# Design review: a minibinder for a Chitinophaga SnoaL-like polyketide cyclase

The target is a SnoaL-like polyketide cyclase from Chitinophaga.

Target sequence: MNKEIVKRFNEAFLEKGDLQAFDEIISPDFINHTAMPGISKGKDGILQLYRDVIQPALPDLRIEIYDMIAEGDTVVTRKAIIGTLHAPFMGMPGNGQQVIIPTIDIVKLKDGKYMEHWAERHIQQASI

Starting binder: RLSYRALLMNLYYLYVRRFGDEEKARLLAEAIKAAVSKEELEEAIEGGDEPKRAVFELLKKYGVDDFERFKAVAELLKKIMQ

Predicted structure:
């Protein structure tokens, strides 16, 4: 159940921009504990980051999920964000090169909605 | 053209990569958000020392205390925007 919600957030919202999925999955009380400085920690901050920063830099964004571990209300996801970089992002110049962003997400859910989020990630150029 | 949020994100990551100080990088980004308009920030990034010092004076009120680090990351961002 909780793993399916996290999978839907990655596939429907992050990859495809499905705002209905975003609105249904993210609690109005959501807190992103690792939000970037200058970005709201709340629900609106995710959407602002997506529209203003992520989509312009990575319009062809795809997610590869490697592992998902669920325990109680918590889901940990090991994944990579993959795409073609068209603008400066995470301190990397965007010259149309392929990038990979290995990511570990931790999400705490309540009543099938995202309540809390932590993440660690780094950006690297794809090796080929 | 980068959004204001994209400018802040890139300054934060460049600071961390260059100097290794996440706390100071966060302080810088938060001070800019609180005190500096997008136009003022863009002028500081594209310009020389004078617009950078003008912005830095606003940032000092928020505890930002290293002009040379601010200048360094602003110049790095200018470079990657080209």
């Amino acid at each position: 159940m909780n793993k399916e919600i996290v999978k839907r957030f990655n596939e429907a919202f992050l990859e495809k921009g499905d705002l209905q999925a975003f609105d249904e999955i993210i609690s109005p009380d959501f807190i992103n504990h690792t939000a970037m400085p200058g970005i709201s920690k709340g629900k609106d901050g995710i959407l602002q980051l997506y529209r203003d920063v992520i989509q312009p830099a990575l319009p062809d964004l795809r997610i590869e999920i490697y592992d998902m571990i669920a325990e109680g209300d918590t889901v940990v996801t090991r994944k990579a964000i993959i795409g073609t970089l068209h603008a400066p992002f995470m301190g990397m110049p965007g010259n149309g090169q392929q990038v990979i962003i290995p990511t570990i997400d931790i999400v705490k859910l309540k009543d099938g909605k995202y309540m809390e989020h932590w993440a660690e990630r780094h950006i690297q150029q794809a090796s080929i | 053209r980068l959004s204001y949020r994209a400018l802040l994100m890139n300054l934060y990551y460049l600071y961390v990569r260059r100097f290794g100080d996440e706390e100071k990088a966060r302080l810088l980004a938060e001070a800019i958000k609180a005190a500096v308009s997008k136009e003022e920030l863009e002028e500081a990034i594209e310009g020389g020392d004078e617009p950078k010092r003008a912005v830095f004076e606003l940032l000092k009120k928020y505890g930002v205390d290293d002009f040379e680090r601010f200048k360094a990351v602003a110049e790095l961002l200018k470079k990657i925007m080209q």

All structures and outcomes here are computed predictions that no measurement has verified.

## 1. M9→F, K33→A and D49→E

With M9→F, K33→A and D49→E, predicted binding is far worse than for the starting binder, which remains the template for further mutations. In helix 1, M9 lies against target M36, V53, F89 and M90, whereas the rigid phenylalanine misses V53. A33 only grazes target G38, and binder position 49 has no lasting contact either way. Binder R26 also ends up near the like-charged target K41. A poor fit at position 9 is plausible, but no mutation is isolated.

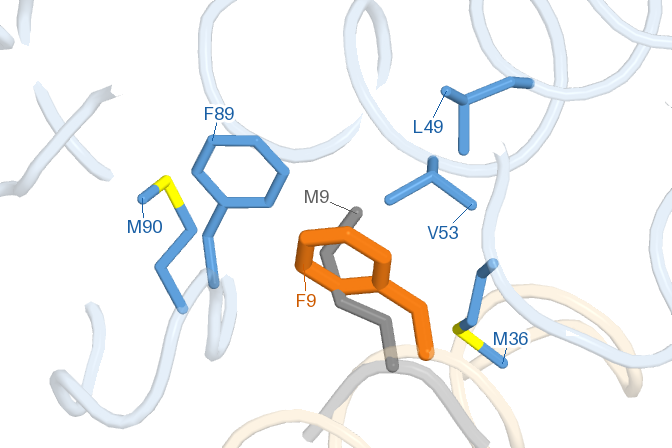
M9→F beside target M36, V53, F89 and M90, with the old side chain gray, the new one orange and target residues blue. Throughout, dashed lines are the polar contacts of just the one model drawn; the discussion ignores those that don't recur across predictions.

## 2. L2→F, L14→I and K33→E

L2→F, L14→I and K33→E together weaken modelled binding relative to the template. F2 and E33 keep the contacts with target P88 and G38, but I14 nearly loses target G91. Binder A6 and Y12 also let go of target V53 and M36, so looser packing along helix 1 may be the cost.

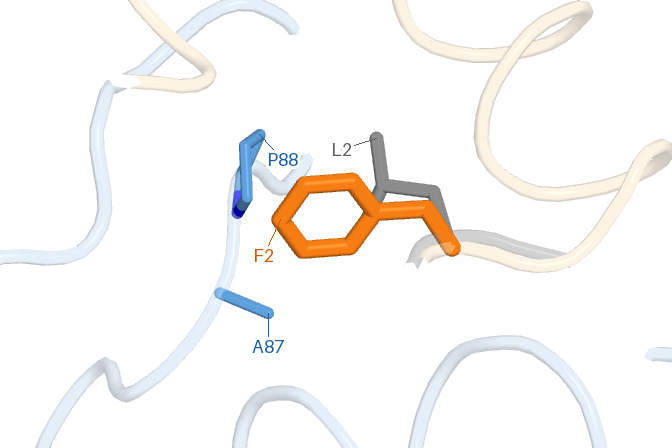
L2→F beside target A87 and P88.

## 3. K33→A

For the K33→A variant, binding is predicted to improve. In helix 2, alanine still rests against target G38, so the long, charged lysine appears unnecessary. The contacts do not explain the gain, as the only difference is that binder R5 loses its packing against target D52. This variant becomes the template.

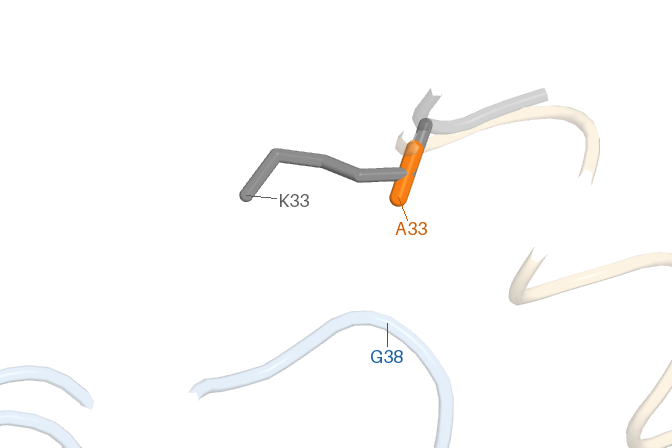
K33→A beside target G38.

## 4. L8→Q

The short version for L8→Q is no expected change in binding. Leucine in helix 1 only brushes target G38, while glutamine hydrogen-bonds to the backbone of target P37. Two losses may offset that bond: the salt bridge from binder R5 to target D52, and the contact of binder I80 with target G91. The template keeps L8.

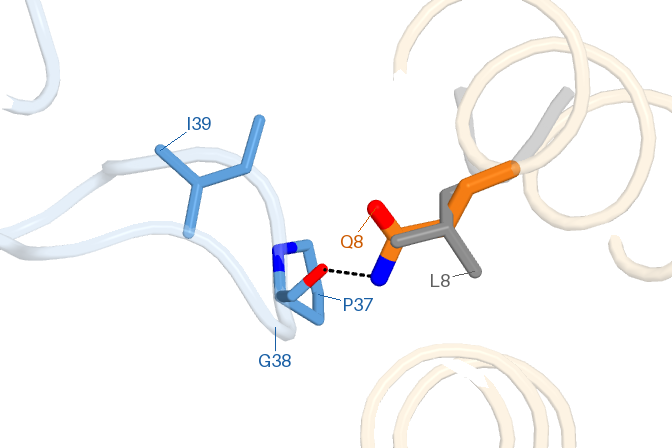
L8→Q beside target P37, G38 and I39.

## 5. R17→F

The R17→F mutation badly hurts predicted binding. From helix 1, arginine hydrogen-bonds to the backbone of target M90 and G91 and leans on G91. Phenylalanine cannot form those bonds and finds no stable contact, which suggests that this stretch of backbone is a poor partner for a nonpolar ring.

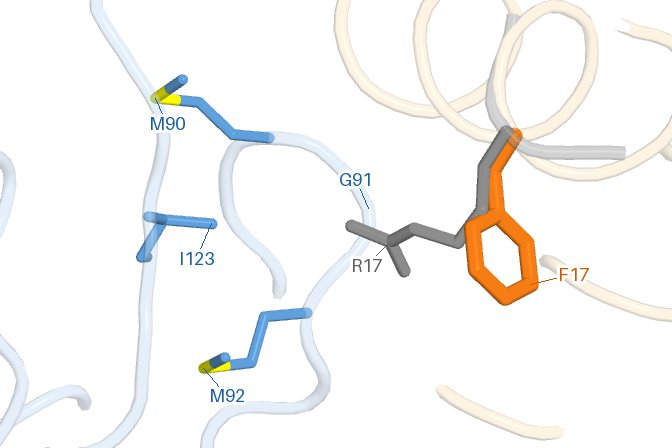
R17→F beside target M90, G91 and M92.

## 6. M9→L

Against the template, M9→L is computed to bind far worse. Leucine retains target M36 and F89 but loses V53 and M90. Hydrophobicity alone seems insufficient here, and the shorter, branched side chain probably cannot follow methionine's path across the patch.

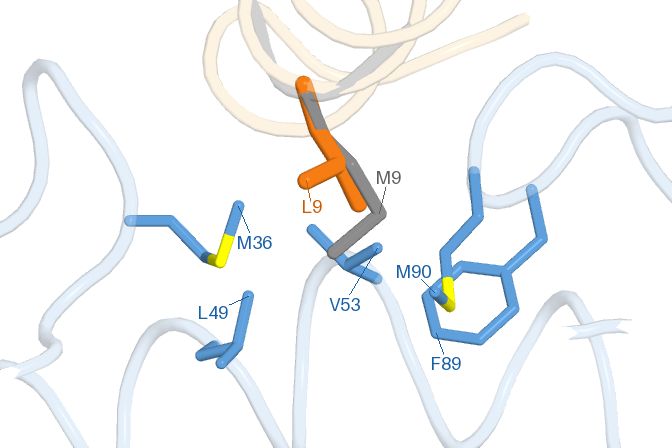
M9→L among target M36, V53, F89 and M90.

## 7. Y13→E, L14→F and R17→Y

With Y13→E, L14→F and R17→Y, modelled binding deteriorates sharply. In the template, these helix 1 residues cover target M36, M90 and G91. The variant cannot be placed reliably on the target, so its contacts are unknown. Putting a charge beside two methionines and removing the arginine's hydrogen bonds could both contribute.

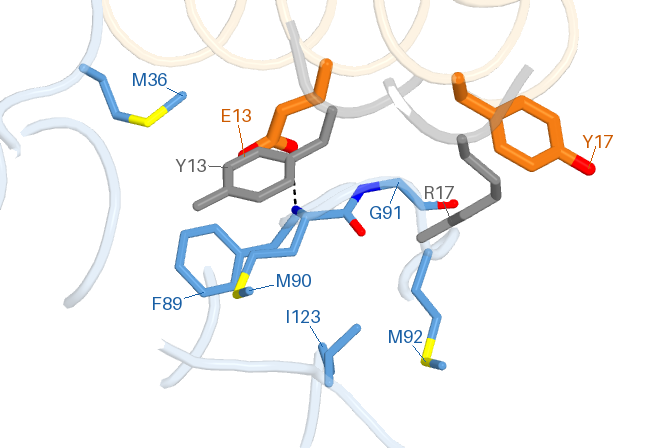
Y13→E and R17→Y with target M36, F89, M90 and G91.

## 8. Y13→F

For the Y13→F variant, binding is expected to deteriorate greatly. Both rings sit against target M36 and M90, and the missing hydroxyl has no identified hydrogen bond to the target. The contacts leave this loss unexplained.

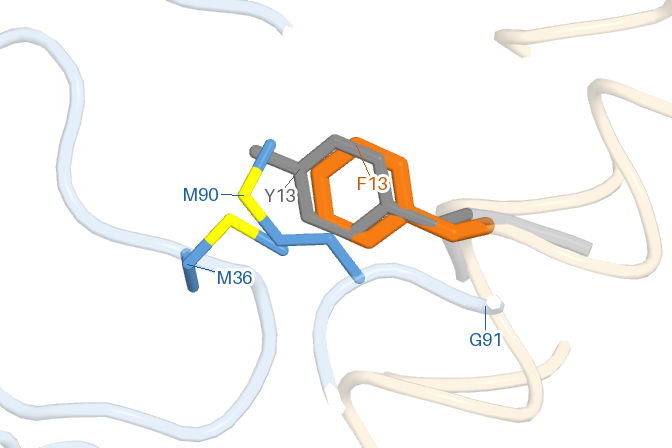
Y13→F beside target M36, M90 and G91.

## 9. M9→N, A29→V and P51→A

In short, M9→N, A29→V and P51→A give better predicted binding. N9 gives up target M36, keeps V53 and F89, and hydrogen-bonds to the backbone of M90. In helix 2, V29 meets target P37 as alanine does, but offers the proline ring more nonpolar surface. Binder position 51, in helix 4, has no lasting target contact. Packing against target D52 shifts from binder S3 to R5. This comparison cannot divide the credit, and all three mutations enter the template.

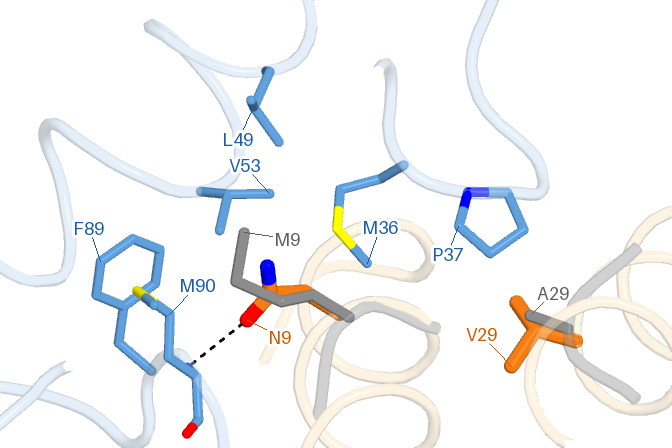
M9→N and A29→V with target M36, P37, V53, F89 and M90.

## 10. R17→A

The R17→A mutation severely harms modelled binding, leaving no dependable placement on the target. Alanine can neither reach nor hydrogen-bond to the backbone of target M90 and G91 as arginine does, which may account for the loss.

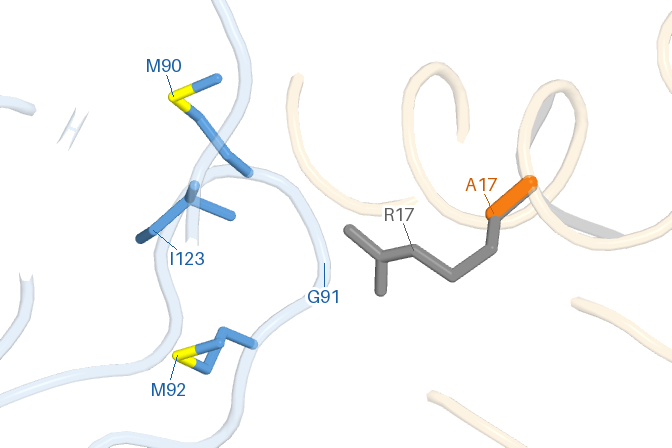
R17→A, overlaid on the template's pose, near target M90, G91 and M92.

## 11. L2→I, R17→I and V29→I

Compared with the template, L2→I, R17→I and V29→I give far worse predicted binding. The original residues touch target P88, the M90–G91 backbone and P37, respectively, but the new complex is too uncertain to interpret. Given variants 5 and 10, the nonpolar residue at position 17 is the leading suspect.

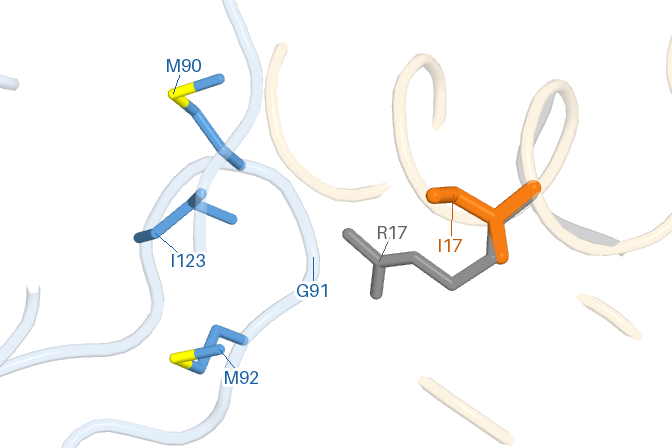
R17→I, overlaid on the template's pose, near target M90, G91 and M92.

## 12. M81→L

With M81→L, computed binding holds steady. Either side chain in helix 5 only skims target P88, so this conservative swap probably has little to disturb. The template keeps M81.

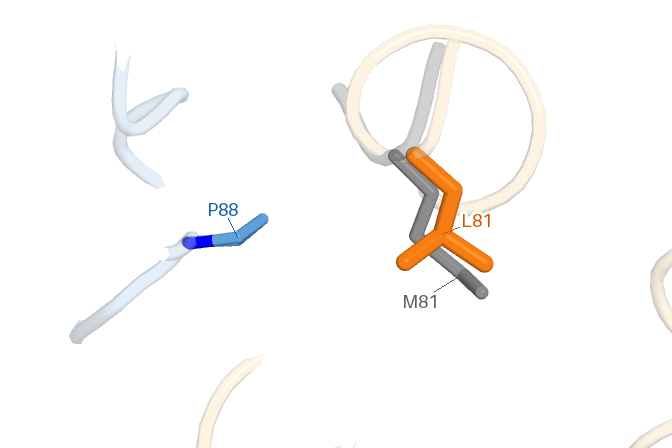
M81→L beside target P88.

## 13. S3→Y, R17→V and V29→T

For the variant with S3→Y, R17→V and V29→T, binding is predicted to fall steeply, and no trustworthy arrangement emerges. It replaces the serine bonded to the backbone of target D52, removes the arginine bonded to target M90 and G91, and makes the partner of target P37 more polar. Position 17 is again a likely cause, though not isolated.

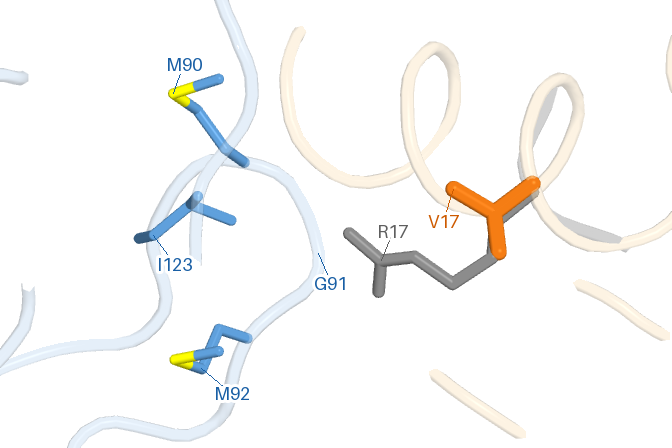
R17→V, overlaid on the template's pose, near target M90, G91 and M92.

## 14. R5→P

The short version for R5→P is essentially unchanged binding in the model. Arginine hydrogen-bonds to target Q48 and forms a salt bridge with D52, while proline simply nestles against target I39 and Q48. Proline is often tolerated near the start of a helix, and its packing may make up for the lost polar contacts. The template keeps R5.

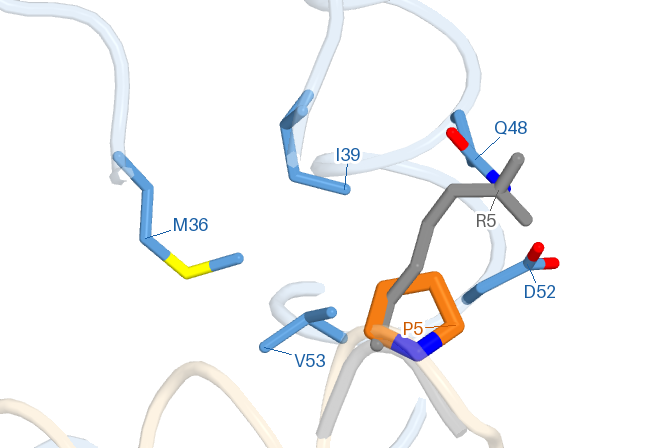
R5→P beside target I39, Q48 and D52.

## 15. Y13→F

On the current template, Y13→F is neutral for predicted binding. Both rings again contact target M36 and M90, yet the same mutation is very costly in variant 8. The templates differ only at positions 9, 29 and 51, so the tolerance appears to depend on that background. Y13 stays.

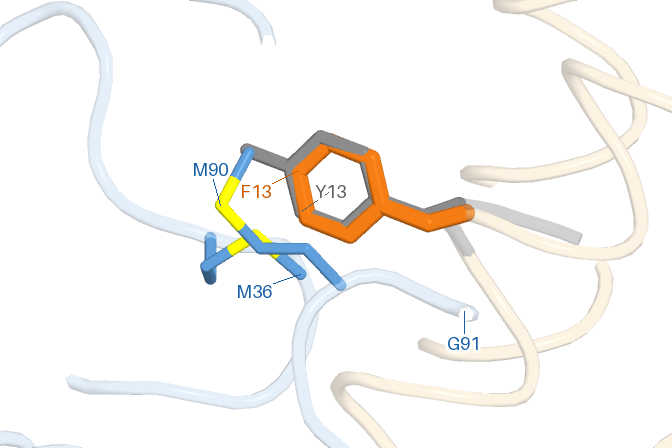
Y13→F with target M36, M90 and G91.

## 16. N9→M

Set against the template, N9→M gives equivalent modelled binding. Methionine keeps target V53 and F89 and packs against M90 instead of bonding to its backbone, a role that binder N10 picks up. This reversal suggests that the gain in variant 9 owes more to A29→V or P51→A, of which only the former touches the target. N9 stays.

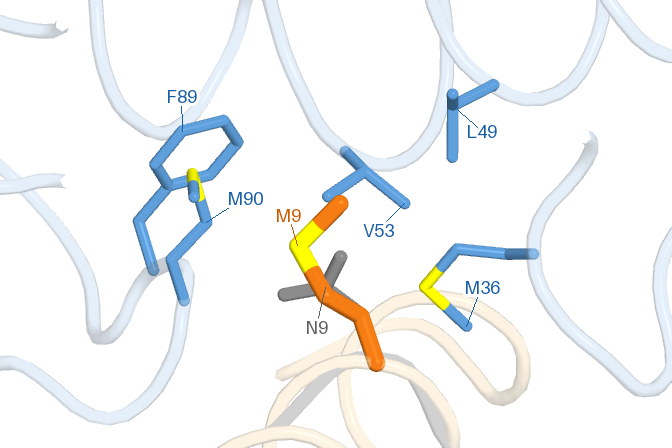
N9→M among target V53, F89 and M90.

## 17. R17→E

With R17→E, predicted binding stays about level with the template. Glutamate loses the hydrogen bonds to target M90 and G91 and makes no persistent contact of its own. Those bonds alone therefore cannot explain the earlier losses at position 17. A long, charged, helix-friendly side chain may be what matters, though the contacts do not establish this. R17 stays.

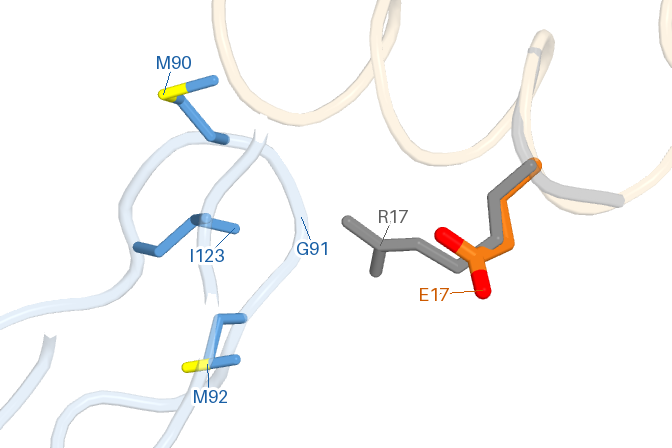
R17→E near target M90, G91 and M92.

## 18. S3→G, R5→M and E30→Y

The combination of S3→G, R5→M and E30→Y greatly hurts computed binding. G3 loses the bond to the backbone of target D52, M5 trades polar contacts for packing against target I39 and Q48, and Y30 scarcely reaches target P37, which E30 rests against. R5→P makes a similar trade harmlessly, so suspicion falls on positions 3 and 30, or on losing both links to target D52 at once.

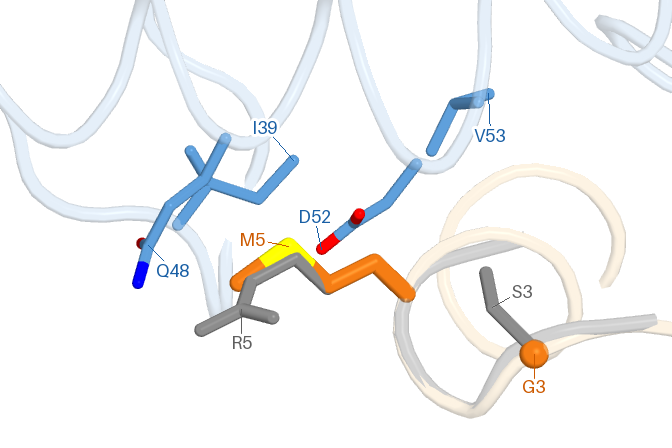
R5→M and S3→G beside target I39, Q48 and D52.

## The best design and what this target wants

The best design is variant 9, which carries M9→N, A29→V, K33→A and P51→A. It is predicted to bind far better than the starting binder, with a confidently modelled interface.

Its sequence: RLSYRALLNNLYYLYVRRFGDEEKARLLVEAIAAAVSKEELEEAIEGGDEAKRAVFELLKKYGVDDFERFKAVAELLKKIMQ

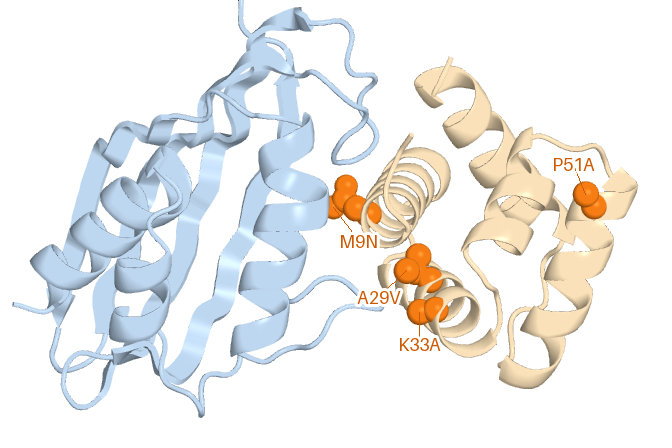
The whole complex, with the target pale blue, the binder pale orange and side chains that differ from the start as orange spheres.

The predictions favor a binder whose first helix spans the target loops around M36–P37 and P88–G91. Binder position 9 does best with asparagine or methionine, both of which reach target V53, F89 and M90. Leucine is disfavored there, and possibly phenylalanine. Binder N10 bonds to the backbone of target P88, F89 and G91, while binder Y12 and I80 add packing, although none of the three is tested by mutation.

At binder position 13, an aromatic ring covers target M36 and M90, and tyrosine is the safer choice across backgrounds. Position 17 favors arginine or, on the later template, glutamate. Every variant with alanine, a branched nonpolar residue or an aromatic there is predicted to bind far worse.

On helix 2, the predictions favor alanine over lysine at position 33, facing target G38, and probably valine at 29, facing target P37. Binder positions 5, 8 and 81 each tolerate a substitution, but keeping at least one polar link to target D52 looks prudent. A mutation tolerated on one template needs rechecking on another, even when its contacts look identical.